# Editing a nanobody against a DUF4296 domain-containing protein

The target is a DUF4296 domain-containing protein from a Flavobacteriales bacterium.

Target sequence: MVKNWILIISIFFVGCLTNKSTELVIPRDQFKEILIDIHKMELNHLDSVSILESVLANHNISYDLYKNTILFYSEEPSTMLDILYEVEDSVLD

Starting nanobody, numbered sequentially rather than by an antibody scheme: QVQLVESGGGLVQAGGSLTLSCVASGRTFILPTMGWFRQAPGKEREFVAAISKLLVTTNYADSVKGRFTISRDDAKNTVYLQMNSLKPEETAVYYCAASTLVTGVVGPEDYDYWGQGTQVTVSS

Predicted starting complex, target first:
């Protein structure tokens, strides 16, 4: 019953472009597992903000590190798309 | 193949509210970004709102900020646009769109899949 979209709005208002290549990113295999875990929790009709927070906490990953990882892999669109294909394969078995 | 089907359009009086829905089907897992565009007669299709599944963020055109809310239900592969305080100039065909891109998706050229649109008419 609780609305959590305010956290989404707050995250969006942080518009600093600090996506330089020297920042730490999540290792690819762990990043893929995070995306798999998010998808599995989405199937249980849970709130998106709560899902992301829970999965990141379980992996001991901050939102900033997660965001930087997405930006890093998205610099080459094909790289991010390949990761999404691999996640799809893992969850559609 | 991906298919997007909009619903919820109709006639509403100025100041009123309307909720649009977009159901996605097919290979939707690779579509991290979904959004809404609108097109009035004789005008170009313009960005309204977008939502990023991966970043869990939203983006709005300046003209609708504070009045429109985009949201999603990932279990249903559905994206919603709640439109409040509607104005007559917001009369348009509203299109749902989806992209394989995660960021920078505010132009229609950034979207790969489009619905057929739903008419929204705001009477004065």

All structures and binding changes here are computed predictions, and none has been checked by measurement.

## F29Y and L101V

The binder's F29, in CDR1, lies against target H39, V87, E88 and V91, and its L101, in CDR3, touches target P77. What follows from F29Y with L101V?

Predicted affinity is about the same, so the starting design remains the baseline. Y29 trades V91 for L84, the shorter V101 loses P77, and binder R27 gains a salt bridge to target D89. These shifts may cancel out.

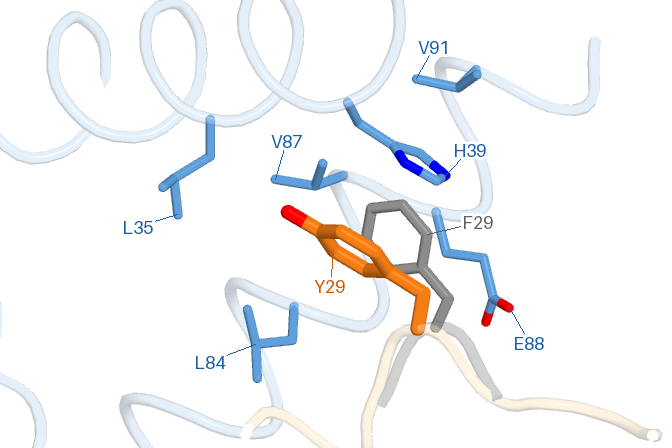
F29Y near target H39, L84, V87, E88 and V91, with the old side chain gray, the new one orange and the target's residues blue. Only one of the repeated predictions is pictured each time, with dashes for its possible hydrogen bonds; the text counts only contacts that most of the models share.

## F29I and T33V

What if the binder's F29 gives up its ring for isoleucine, while T33, which has no lasting target contact, becomes valine?

The mutant is predicted to bind more tightly and becomes the baseline. I29 keeps target H39, E88 and V91, and V33 stays off the target. Binder L54 now reaches target I70, and V102 reaches S74 and M80, though I30, L55 and V56 each lose some contact. The loops may settle more favorably, but neither edit can be credited alone.

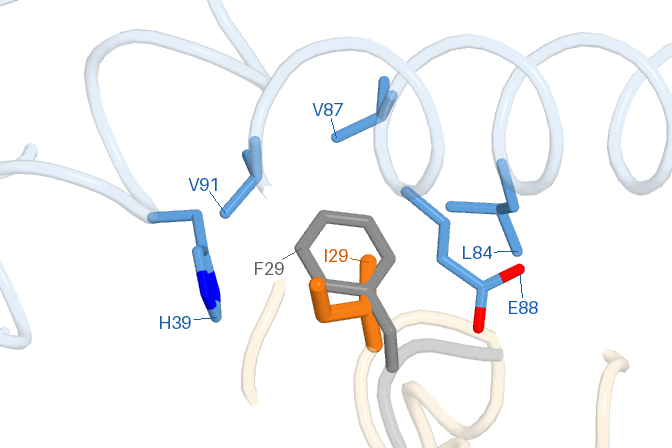
F29I beside target H39, L84, V87, E88 and V91.

## K53D and L54I

In CDR2, the binder's K53 forms a salt bridge with target E42, while L54 touches target I70 and hydrogen-bonds through its backbone to Y66. How does K53D with L54I fare?

It is far less likely to bind, by the model, which finds no reliable placement for it. The baseline stays. Aspartate probably repels E42, and isoleucine's branch near the backbone may also strain the loop.

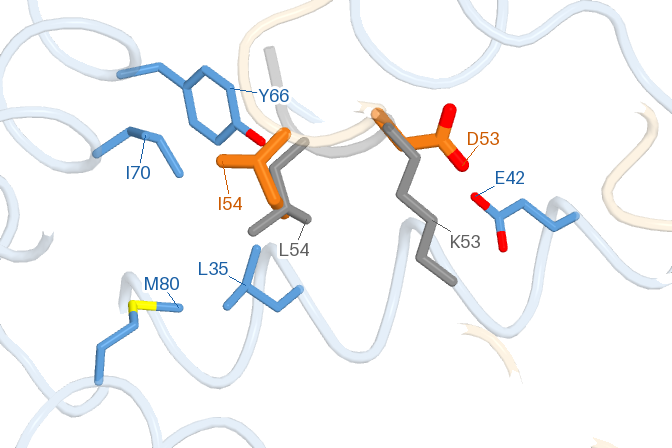
K53D and L54I, laid onto the baseline's pose, with target L35, E42, Y66, I70 and M80.

## R27L and I30L

The binder's R27 rests on target Y85 and pairs with the charge of E88, and its I30 touches L84, Y85 and E88. What happens when both become leucine?

The modelled interaction gets much weaker, with no dependable pose, and both edits are dropped. Leucine cannot form the salt bridge, a plausible cause, although the changed shape at position 30 could contribute.

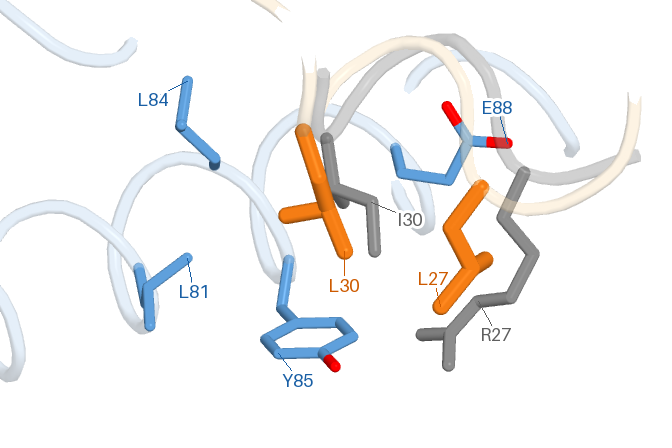
R27L and I30L near target L81, L84, Y85 and E88.

## L54G

The binder's L54 bonds to target Y66 through its backbone and meets I70 with its side chain. What does glycine do here?

Predicted affinity is far lower, the pose is uncertain, and leucine stays. Glycine can still make a backbone hydrogen bond, so the side chain seems to matter in its own right, perhaps by covering nonpolar surface and steadying the loop.

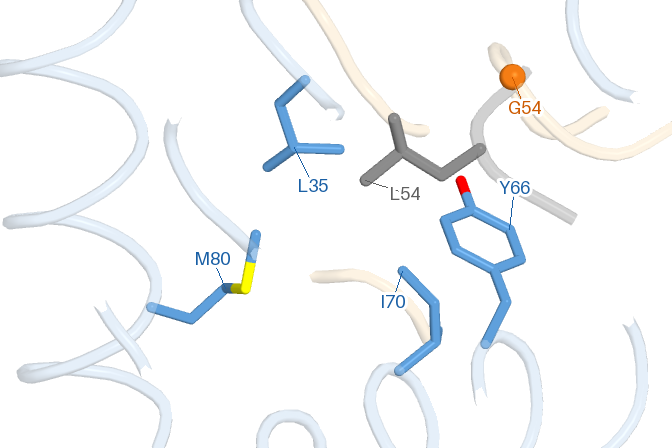
L54G, laid onto the baseline's pose, with target L35, Y66, I70 and M80.

## R27H

What comes of histidine alone in place of the binder's R27, which contacts target Y85 and E88?

This mutant is predicted to bind much more weakly and cannot be placed with confidence, so arginine stays. Histidine is shorter and mostly uncharged at neutral pH. As with leucine, the likely problem is the loss of a long, positive partner for E88.

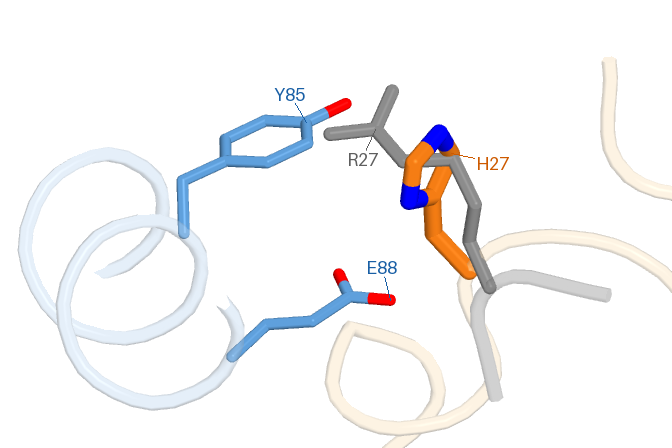
R27H beside target Y85 and E88.

## I30P

The binder's I30 sits against target L84, Y85 and E88, along a helix. What is the effect of proline there?

The modelled interaction becomes far weaker, no clear pose emerges, and the baseline is unchanged. Proline restricts the backbone and has less nonpolar reach, so it may both bend CDR1 and fit the helix poorly.

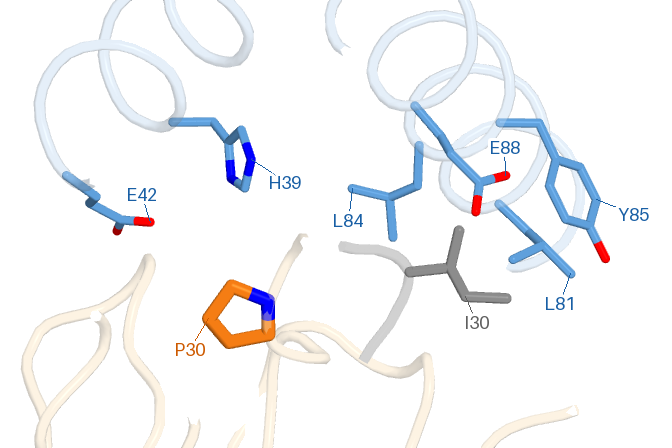
I30P, laid onto the baseline's pose, with target H39, E42, L81, L84, Y85 and E88.

## K53R and V106T

What if the binder's K53, the partner of target E42, becomes arginine, and V106, which makes no regular target contact, becomes threonine?

Predicted affinity is higher, and both edits enter the baseline. R53 keeps the salt bridge and also lies against E42, while binder L55 recovers a backbone hydrogen bond to target Y63. Arginine's broad charged group may suit the glutamate better. T106 makes no contact, but an indirect contribution cannot be excluded.

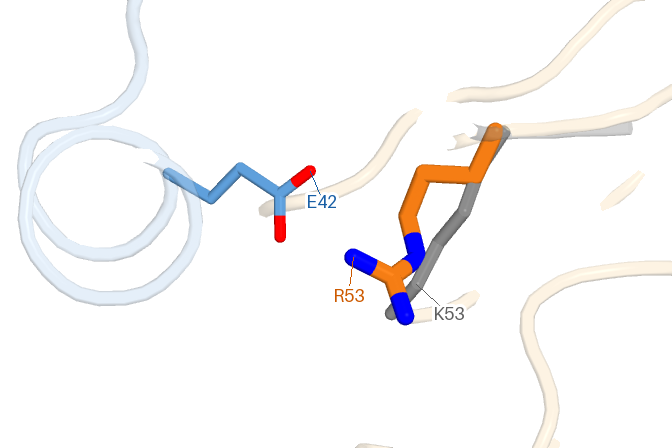
K53R beside target E42.

## I29F and L54I

In this baseline the binder's I29 touches target H39 and E88, and L54 touches L35 and I70 while bonding to Y66. What does I29F with L54I bring?

By the model, the mutant is much less likely to bind. Its pose is unresolved, and neither edit is kept. Phenylalanine sat in the starting interface, whereas L54I also appears in an earlier mutant that lost its pose. Suspicion therefore falls on isoleucine's shape, though that edit is not tested alone.

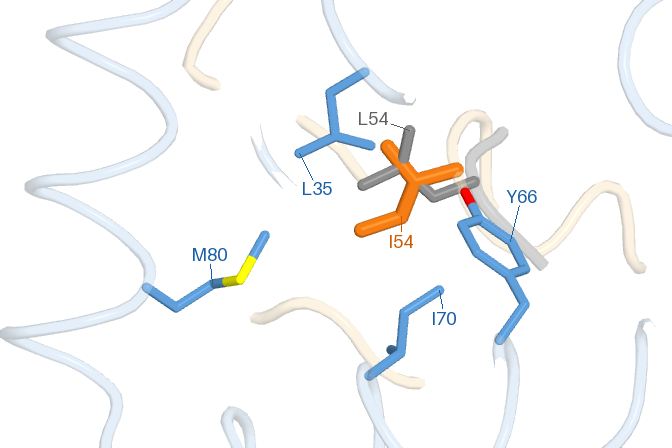
L54I near target L35, Y66, I70 and M80.

## S52N

The binder's S52, in CDR2, has no persistent contact with the target. What does asparagine change?

The modelled interaction gets stronger, and this mutant becomes the baseline. N52 makes no lasting contact either. Binder L101 gains contact with target P77, while L54 loses I70 and V102 loses S74 and M80. The contacts do not explain the gain, which might come from an effect on loop shape.

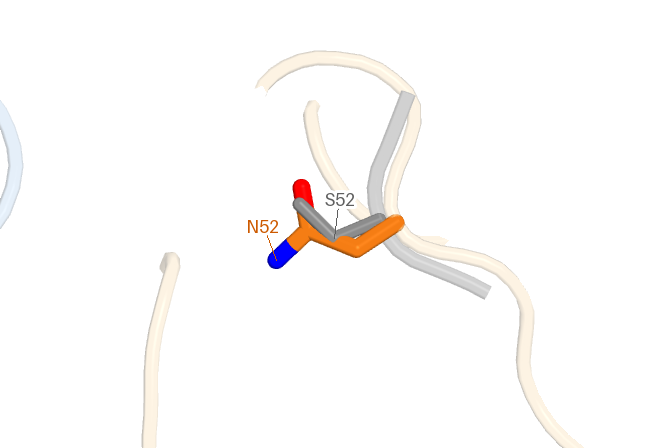
S52N, with no target residue close enough to be drawn.

## L54F and L55I

The backbones of binder L54 and L55 bond to target Y66 and Y63 respectively, and L55 also leans on K67 and I70. How do phenylalanine at 54 and isoleucine at 55 compare?

The pair is predicted to bind far more weakly and is not kept. Both hydrogen bonds survive, I55 retains leucine's contacts, and F54 reaches target L35, I70, M80 and L84. However, binder V56 loses target S48 and L52, and V102 shifts from I70 to S74. The large ring may gain its contacts by displacing its neighbors, although L55I could share the blame.

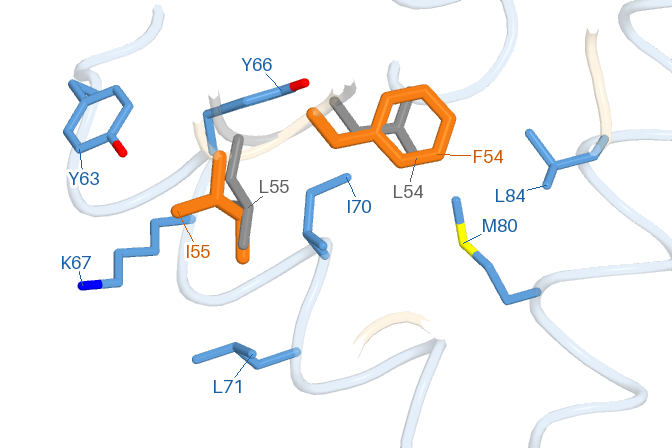
L54F and L55I among target Y63, Y66, K67, I70, L71, M80 and L84.

## I30N and L54D

What happens when the binder's I30, against target L84 and Y85, becomes asparagine, and L54, bonded to Y66, becomes aspartate?

Predicted affinity falls steeply, the model offers no trustworthy pose, and the baseline holds. Both edits bring polar groups to largely nonpolar surroundings, where shedding water is costly. Either could be responsible.

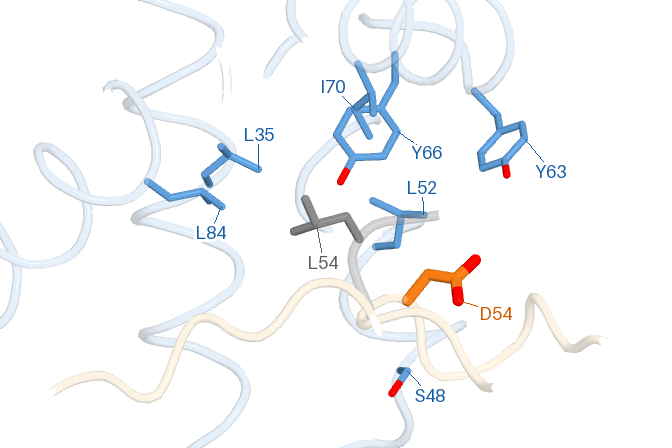
L54D, laid onto the baseline's pose, with target L35, S48, L52, Y63, Y66, I70 and L84.

## L55S and V56I

The binder's L55 contacts target Y63, K67 and I70, and its V56 nestles against target S48, V49 and L52. What results from L55S with V56I?

The mutant is far less likely to bind, by the model, and has no settled pose, so both edits are dropped. Serine probably leaves I70 and the carbon chain of K67 uncovered, and isoleucine may be too large for valine's place.

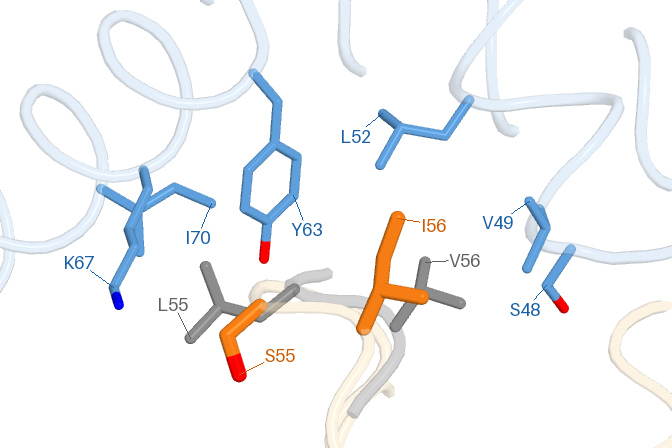
L55S and V56I, laid onto the baseline's pose, with target S48, V49, L52, Y63, K67 and I70.

## L101F

The binder's L101 touches target P77. What does an aromatic ring do in its place?

Predicted affinity is lower, so leucine stays. F101 still touches P77 and finds no new partner. The extra bulk appears to add nothing, but the contacts do not explain the decline.

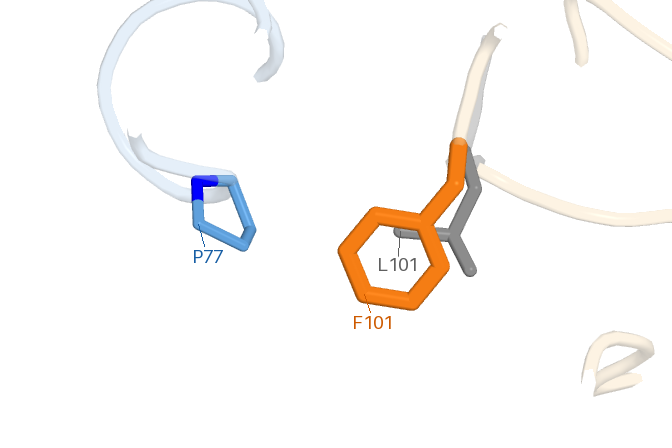
L101F beside target P77.

## V56T and L101G

What if the binder's V56, against target S48, V49 and L52, becomes threonine, and L101, against P77, becomes glycine?

The modelled interaction gets much weaker, and the baseline is retained. T56 keeps only L52, and G101 leaves the target. Binder I30 and P32 lose target L84, and D74 loses a hydrogen bond to S48, despite gains at R27, L54 and V102. Since L101 lost its contact earlier in a mutant with little predicted change, threonine's polarity is a suspect, as is glycine's flexibility.

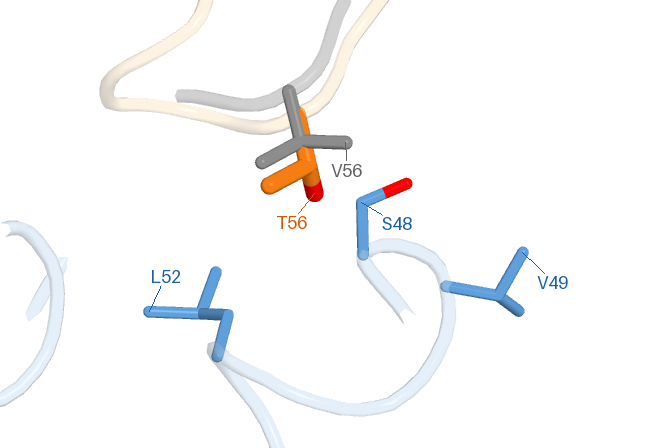
V56T near target S48, V49 and L52.

## R27S and L55V

The binder's R27 engages target Y85 and E88, and its L55 engages Y63, K67 and I70. How do serine at 27 and valine at 55 fare?

This mutant is predicted to bind much more weakly, with no convincing pose, and is not kept. Losing the salt bridge to E88 fits the other edits at position 27, and valine may also be too short to cover I70.

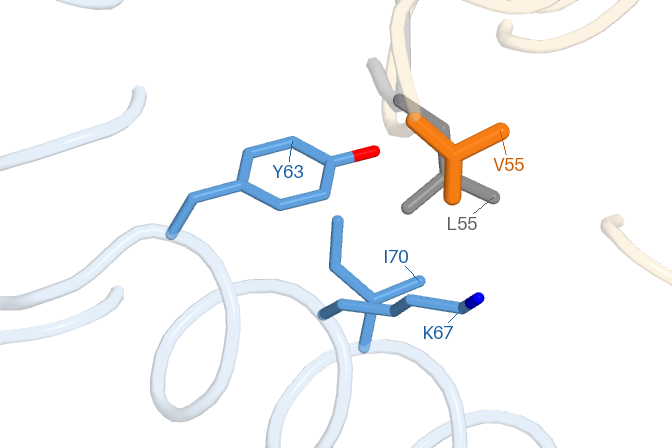
L55V, laid onto the baseline's pose, with target Y63, K67 and I70.

## The final design

The best design overall carries F29I, T33V, S52N, K53R and V106T. It is predicted to bind far more tightly than the start, and its modelled interface is moderately confident.

Final sequence: QVQLVESGGGLVQAGGSLTLSCVASGRTIILPVMGWFRQAPGKEREFVAAINRLLVTTNYADSVKGRFTISRDDAKNTVYLQMNSLKPEETAVYYCAASTLVTGVTGPEDYDYWGQGTQVTVSS

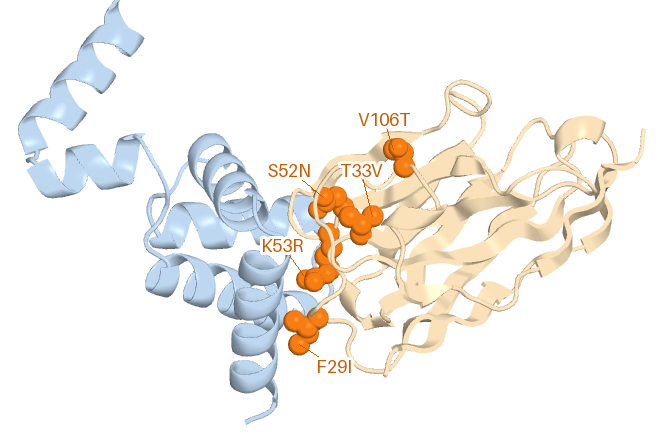
The final complex, with the target pale blue, the binder pale orange and the side chains that differ from the start as orange spheres.

## What does this target want from a binder?

The predictions favor medium-sized nonpolar side chains against the target's helices, with positive charge near its glutamates. In CDR1, that means a long cation, R27, for target E88, and I30 against target L84 and Y85. Position 29, by target H39, seems more tolerant, accommodating isoleucine or an aromatic ring.

In CDR2, the models favor L54, L55 and V56, with backbone bonds to target Y66 and Y63 and nonpolar contact with I70, V49 and L52. Every mutant that replaces L54 has much lower predicted affinity, whether the substitute is smaller, larger, differently branched or charged, though only glycine is tested alone. They also favor N52, for unclear reasons, and a positive residue at 53, although its salt bridge to target E42 is not a steady feature of the final model. In CDR3, T100, L101 and V102 meet target L81, P77 and I70, and leucine is preferred to phenylalanine at 101.

The predictions argue against removing the charge at 27, putting proline at 30, or changing leucine at 54. With less certainty, because the edits come in pairs, they disfavor an acid at 53 and polar side chains at 30, 55 and 56. Extra bulk and extra contacts do not by themselves raise predicted affinity.